Interviewer: The target is bacterioferritin, from bacteria.
Target sequence: MKAKEGVLDILNNVLVSELTAVHQYLLHAALCKHWGYNRLHEHFSHLAQEEVSHSSGLIDHILYLGGAPEIDHLDEVAAGKKVSDLLEADLAFERDDADVLRDGIAHCTKVGDFTTRHRLEEMIVDTEEHIDWFETQLCTIKQVGLERYLAEQIHSEKP
Starting binder, the first incumbent: GRARRRRRALRFLIEILFRQLEFLPRLFARFFMRFNGDDDELDDESREMIADLLAEYVELWAELLKKTREELRAEARRARRRRR

Backbone model:
Amino acid sequence: MKAKEGVLDILNNVLVSELTAVHQYLLHAALCKHWGYNRLHEHFSHLAQEEVSHSSGLIDHILYLGGAPEIDHLDEVAAGKKVSDLLEADLAFERDDADVLRDGIAHCTKVGDFTTRHRLEEMIVDTEEHIDWFETQLCTIKQVGLERYLAEQIHSEKP
Amino acid sequence: GRARRRRRALRFLIEILFRQLEFLPRLFARFFMRFNGDDDELDDESREMIADLLAEYVELWAELLKKTREELRAEARRARRRRR
């Protein structure tokens, strides 16, 4: 299968972002584990796993379109000194990713690549769920304070 | 076709695992600076954090590699049946 104009560039930009997310979420998982926030550690580990799955799907599709996956470069990984810094960095990352996905979906519609559009649409659903979760955490911190929020993050989720 | 694409995918997944693994020590050094002013050695806590980070990285990619290898084996079995 041959890619339409600009589609492989979009897919590789998204792939670089997803691979960057794997590293950023693993780093944030490790920081939270070190600080003793086991619930957050588990959530960040789950997010990293989702990004690995997204990366695999993108690699398969790039190869299907006759392209080459670009795996030599990562974007800047962000972190911080406390949990709220991590959540803010991650929210910004996910919002930027959503913008790239929206632009890619519009371009795929314009050039008539509907199988690529479908994959990007599945990914933006996950990205919007991540944004909702990060916004909820930051809103909760504003309402109850960082210390009370963190107290609930020490223990893993109960059945 | 599909078998060739799956073999190429496996190659890229292997390359990601090994090539991007080298970024983890740099990320750790950037964000987990545990050196004191008198000693450039990493403390035991920092070494434990590196080990945990590396283990999690390997586990995430290992599951994907296993799945891809199983798909390749299934494709090889289908190809043998078609030739008979």
Every structure and every outcome discussed here is computed; none of these binders has been made or tested, so any effect on binding is a prediction.

Interviewer: The first design carries two substitutions, F to T at position 12, on the binder's first helix, and L to Y at position 60, on its second. How does it fare?

Designer: It is inferior to the incumbent by the score, a predicted loss. F12 lies against the target's L63, P69 and I71; T12 reaches only I59 and P69. L60 sits among the target's L26, A48, Q49 and V52. Y60 keeps L26 and Q49, and its side chain hydrogen-bonds to the backbone of Q49, but A48 and V52 are lost. Elsewhere, the salt bridge from the binder's R19 to the target's D72 disappears. Both substitutions give up greasy contact, which may be the cost, but the pair can't be separated here.

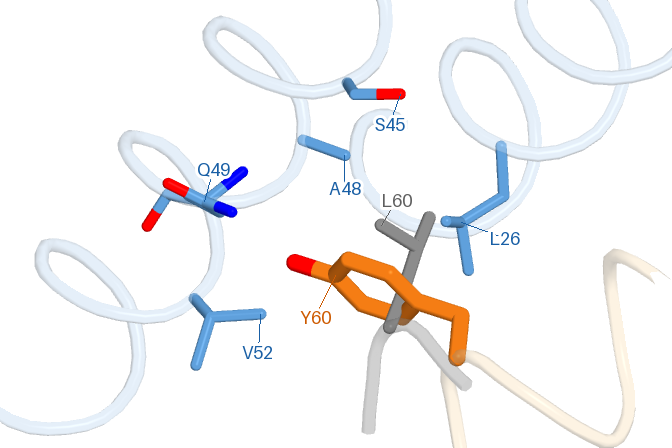
L to Y at position 60, with the old side chain in gray, the new one in orange and the target's L26, S45, A48, Q49 and V52 in blue. Only one of the repeated predictions is pictured each time, with dashes for its possible hydrogen bonds; only those that persist from model to model count as bonds in the text.

Interviewer: The next design leaves L60 alone and makes one substitution, F to Y at position 12. What happens?

Designer: This one is also inferior, with a plain predicted loss. Y12 is still aromatic, yet it touches I59 and P69 where F12 touched L63, P69 and I71. Further along the helix, the binder's F23 loses its contact with the target's L74. A likely reason is that the added hydroxyl is poorly suited to such a greasy patch, so the ring settles differently.

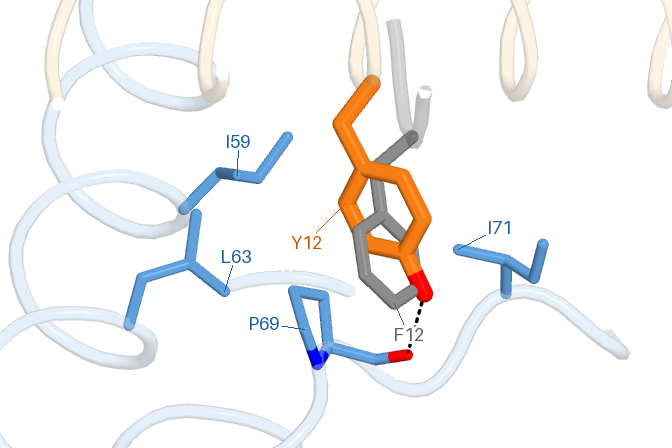
F to Y at position 12, beside the target's I59, L63, P69 and I71.

Interviewer: Same incumbent, same position, but F to H. Does a smaller, more polar ring do any better?

Designer: No, it is far inferior by the score, a large predicted loss. H12 contacts I59 and L63 but leaves P69 and I71. Other contacts go too: the binder's E15 comes away from I71, L24 from H23, and F32 from L31. Histidine's polarity is a plausible culprit, since the target offers mostly hydrophobic side chains here.

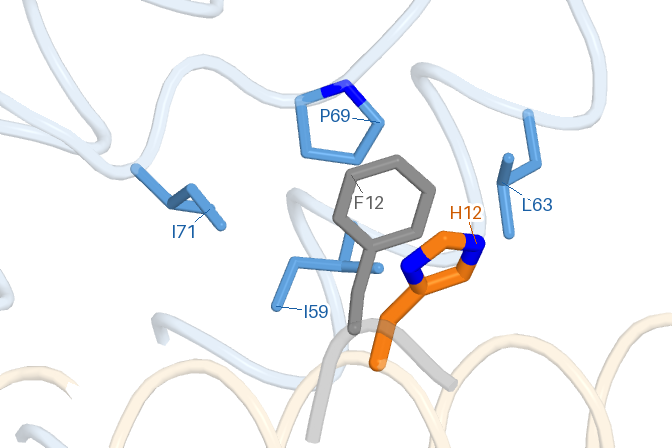
F to H at position 12, beside the target's I59, L63, P69 and I71.

Interviewer: Now the second helix: L to E at position 53, facing the target's L26, L27 and A30. What does a charge do there?

Designer: The design is inferior to the incumbent, a predicted loss. L53 touches all three of those residues, while E53 keeps only A30. The binder's E45 also loses its hydrogen bond and its packing with the target's H34. The simplest inference is that a negative charge gains no partner in this greasy spot and gives up the contact leucine had.

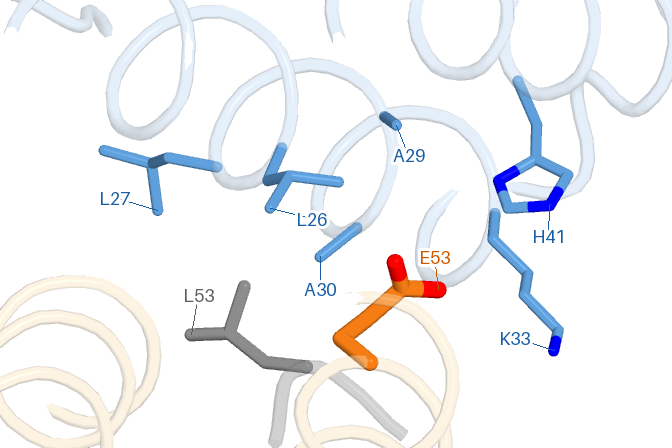
L to E at position 53, with the target's L26, L27, A29, A30, K33 and H41.

Interviewer: Next door, D to E at position 52 keeps the charge and adds length. Is that neutral?

Designer: It is not; the score puts it below the incumbent, another predicted loss. D52 forms a salt bridge with the target's K33, and E52 has only a marginal contact with it. The charge is unchanged, so the side chain's length probably matters here.

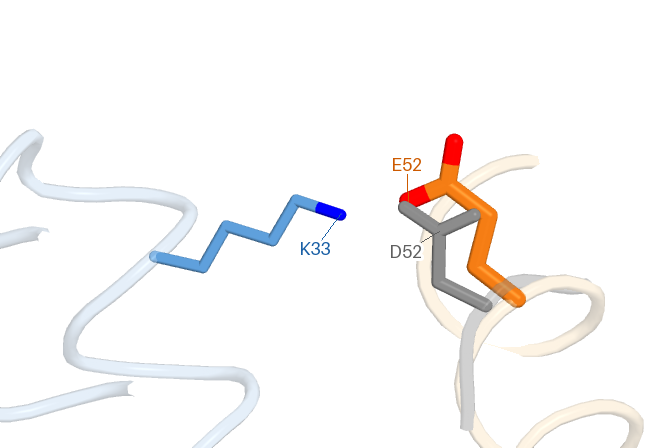
D to E at position 52, facing the target's K33.

Interviewer: L60 returns, this time alone, as L to N. What does that show?

Designer: It shows a predicted loss: the design is inferior. L60 packs against L26, A48, Q49 and V52, whereas N60 only grazes L26, A29 and H41. The whole binder shifts in the model, and F12 and E15 both lose I71. Because this substitution stands alone, the loss can be laid to it: a polar side chain seems a poor replacement for leucine among these mostly nonpolar neighbors.

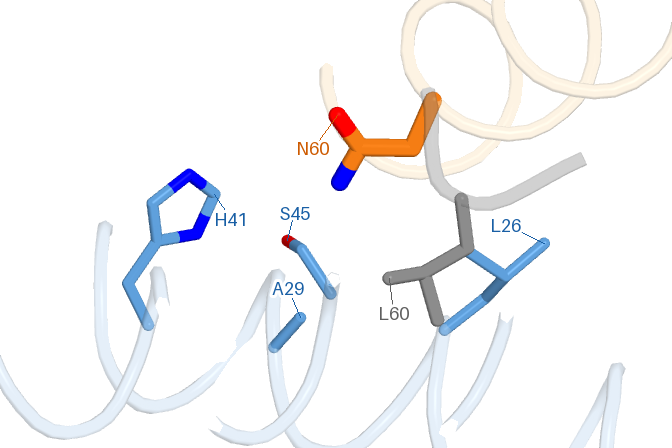
L to N at position 60, with the target's L26, A29, H41 and S45.

Interviewer: Two substitutions together on the first helix: E to L at position 15 and Q to H at position 20. Where does this design land?

Designer: It is superior by the score, a predicted gain, and becomes the new incumbent. Q20 packs on the target's H23, takes a hydrogen bond to it through its own backbone, and uses its side chain to bond to the backbone of I71. H20 keeps that I71 bond, bonds to H23 through its side chain, and also packs on L19, H23 and L74. L15, by contrast, has only a faint contact with I71, where E15 packed against it. The richer contacts are at position 20, but the two changes came together, so neither can claim the gain.

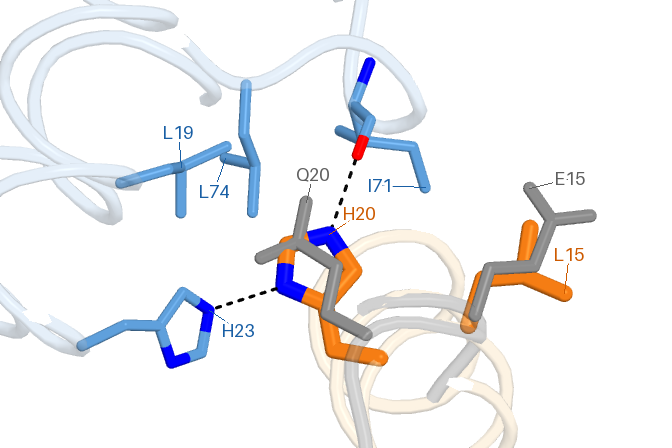
E to L at position 15 and Q to H at position 20, with the target's L19, H23, I71 and L74.

Interviewer: On that new incumbent, W to F at position 61, in the second helix. Does a smaller aromatic serve?

Designer: It is inferior, a predicted loss. W61 spans the target's L19 and V52; F61 holds V52 alone. The binder's Y57 also loses its contact with H23. Phenylalanine is just as greasy for this purpose but smaller, so lost reach is the likely explanation.

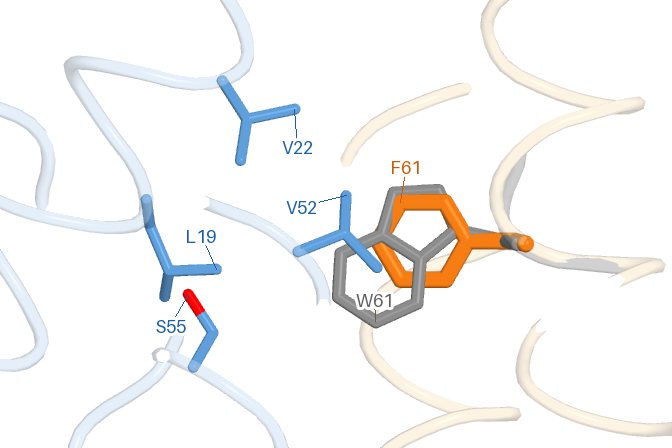
W to F at position 61, with the target's L19, V22, V52 and S55.

Interviewer: Back to position 12, F to M: still hydrophobic, but flexible and not aromatic. How does it compare?

Designer: The incumbent stays ahead; this is a predicted loss. F12 now touches I59, L63, P69 and I71, and M12 keeps all but L63. The binder's F23 also loses L74, and L53 loses L27. Much of the local contact survives, so hydrophobicity alone doesn't appear to replace the aromatic ring.

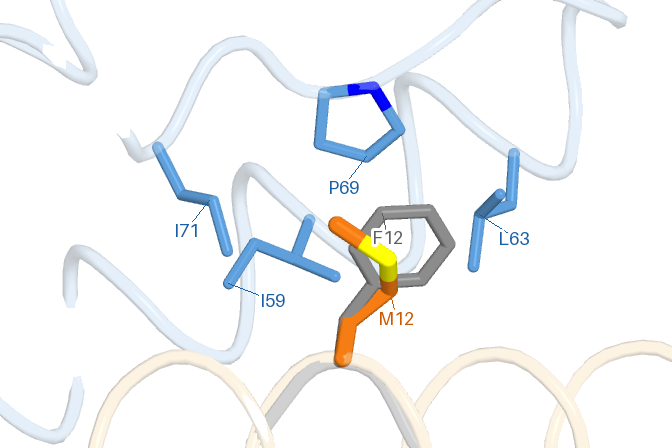
F to M at position 12, beside the target's I59, L63, P69 and I71.

Interviewer: Another pair: F to V at position 12 with L to S at position 60. What is the verdict?

Designer: Inferior again, with a predicted loss. V12 reaches I59 and P69 but not L63 or I71, and S60 merely brushes L26, where L60 packed on four residues. The binder shifts, and H20 loses its hydrogen bond to the backbone of I71. Both new side chains are smaller, which probably leaves contact unfilled, though the share owed to each is unknown.

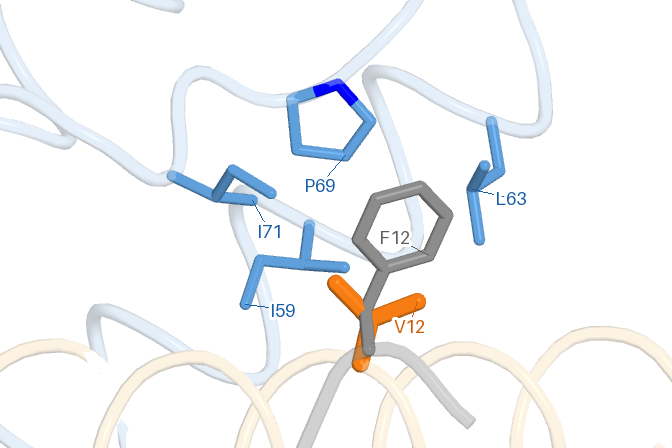
F to V at position 12, beside the target's I59, L63, P69 and I71.

Interviewer: What about I to M at position 16 together with M to L at position 49, one on each helix?

Designer: That design is far inferior, a large predicted loss. The direct contacts hardly warn of it: M16 keeps L19 and I71 and adds I59, and L49 still packs on H34. The losses lie nearby, where F12 leaves I71, L13 leaves S56, and H20 leaves L74. The contacts don't explain so large a drop, nor which substitution causes it.

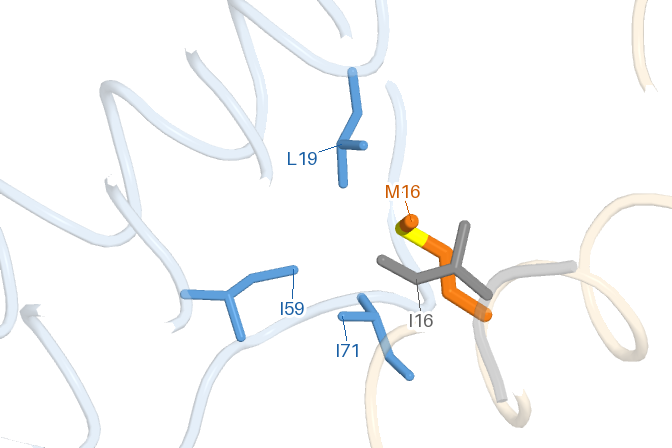
I to M at position 16, with the target's L19, I59 and I71.

Interviewer: Y to F at position 57, on the second helix, removes just a hydroxyl. Does it matter?

Designer: It does: the design is superior, a predicted gain, and it replaces the incumbent. F57 packs on the target's H23 and L26 exactly as Y57 did. Tyrosine's hydroxyl had no hydrogen bond to the target, so shedding an unpaired polar group beside L26 may be what helps.

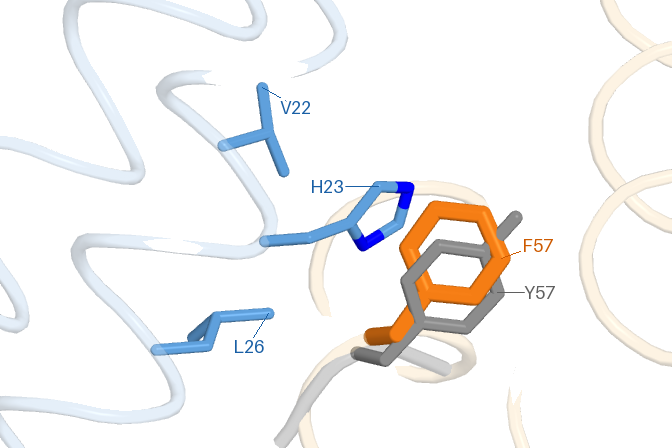
Y to F at position 57, with the target's V22, H23 and L26.

Interviewer: Now E to Q at position 45, which faces the target's H34. Is the charge needed?

Designer: Apparently not; the score is about level, and the incumbent stays. Q45 both packs on H34 and hydrogen-bonds to it, as E45 does. The preserved hydrogen bond is a reasonable explanation for the lack of change.

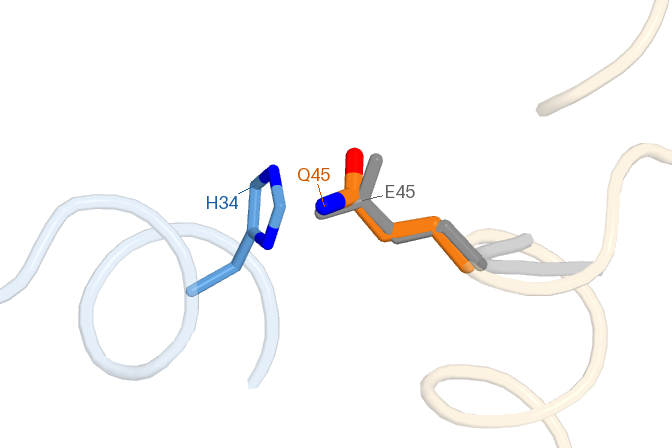
E to Q at position 45, facing the target's H34.

Interviewer: Then F to I at position 31, on the first helix. What does losing that ring do?

Designer: The design is superior by the score, a predicted gain, and it is carried forward as the incumbent. F31 packs on the target's L27, L31 and A79. I31 keeps L27, picks up V77 and drops the other two. Isoleucine is still hydrophobic, which fits this surface, but the contacts alone don't show why it should do better.

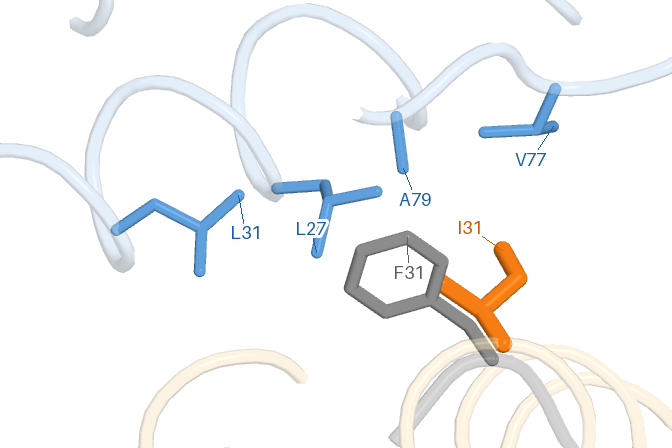
F to I at position 31, with the target's L27, L31, V77 and A79.

Interviewer: F to Y at position 12 is tried again, on this changed background. Same answer as before?

Designer: Not quite: this time it is on a par with the incumbent, which is kept. Y12 now holds L63, P69 and I71, the same three residues as F12. In the earlier attempt it lost L63 and I71, so the kept contacts may account for the milder result.

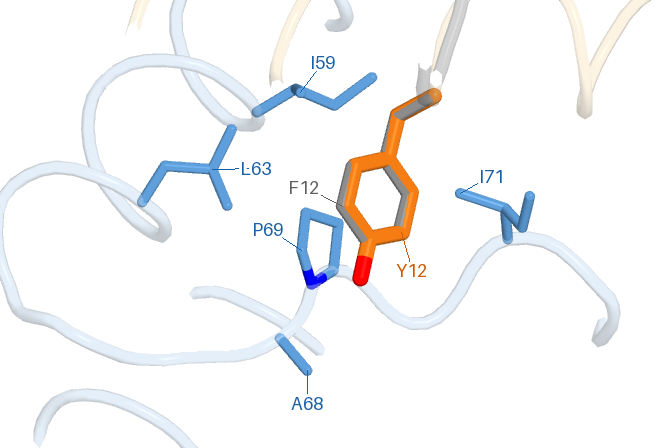
F to Y at position 12 on the later background, with the target's I59, L63, A68, P69 and I71.

Interviewer: Near the end of the first helix, F to N at position 35. How does that go?

Designer: There is no real difference by the score, and the incumbent stays. F35 packs on the target's L31, A79, G80 and K81. N35 gives up that packing, but its side chain hydrogen-bonds to the backbone of G80. That bond might offset the loss.

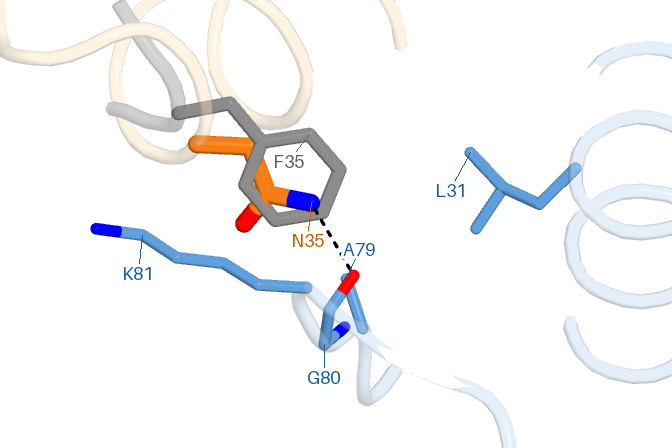
F to N at position 35, with the target's L31, A79, G80 and K81.

Interviewer: And F to A at the same position, which offers no such bond?

Designer: Also about even, so the incumbent is again unchanged. A35 has only a slight contact with K81. Since neither the ring nor a replacement bond seems necessary, position 35 probably adds little to the predicted binding.

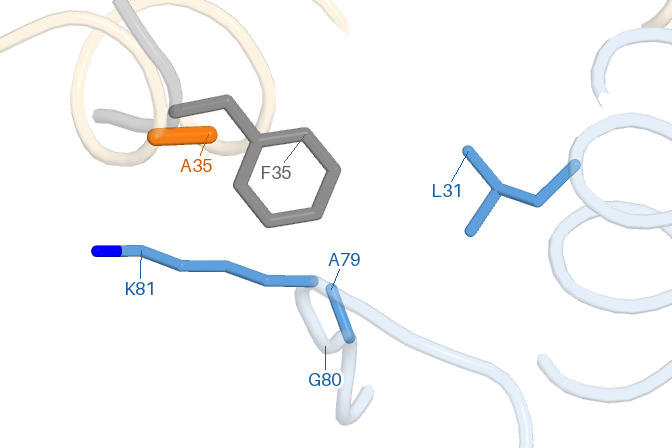
F to A at position 35, with the target's L31, A79, G80 and K81.

Interviewer: Which design finishes as the best?

Designer: The one that took over with I31. It differs from the start by L15, H20, I31 and F57, and is far superior to it by the score, a large predicted gain.
Final binder: GRARRRRRALRFLILILFRHLEFLPRLFARIFMRFNGDDDELDDESREMIADLLAEFVELWAELLKKTREELRAEARRARRRRR

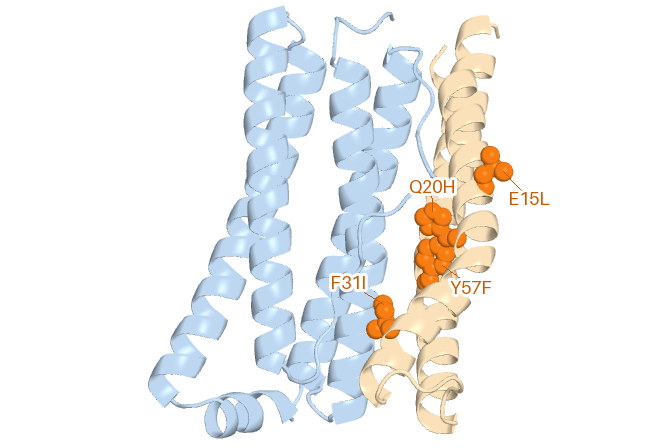
The whole final complex, with the target in pale blue, the binder in pale orange and the changed side chains as orange spheres.

Interviewer: So what does this target want from a binder?

Designer: The predictions favor two helices presenting greasy side chains to the target's hydrophobic surface, with a few well-placed polar contacts. At position 12, facing L63, P69 and I71, they favor phenylalanine; tyrosine matches it only on the later background, and histidine is much worse. Leucine suits position 60, where asparagine alone costs predicted binding, and position 53, where glutamate does. Tryptophan at 61 is favored for its reach to both L19 and V52.

Among the polar positions, aspartate at 52 suits K33 better than the longer glutamate, while either glutamate or glutamine at 45 can serve H34. Histidine at 20 makes good use of H23 and the backbone of I71, though its gain arrived together with L15. Phenylalanine at 57 and isoleucine at 31 are both favored, the second for reasons the contacts leave open. Position 35 looks free to vary.

What to avoid is polar or charged side chains at 12, 53 and 60, and a smaller ring at 61. Changing 16 and 49 together also looks risky, though which of them does the harm is unresolved.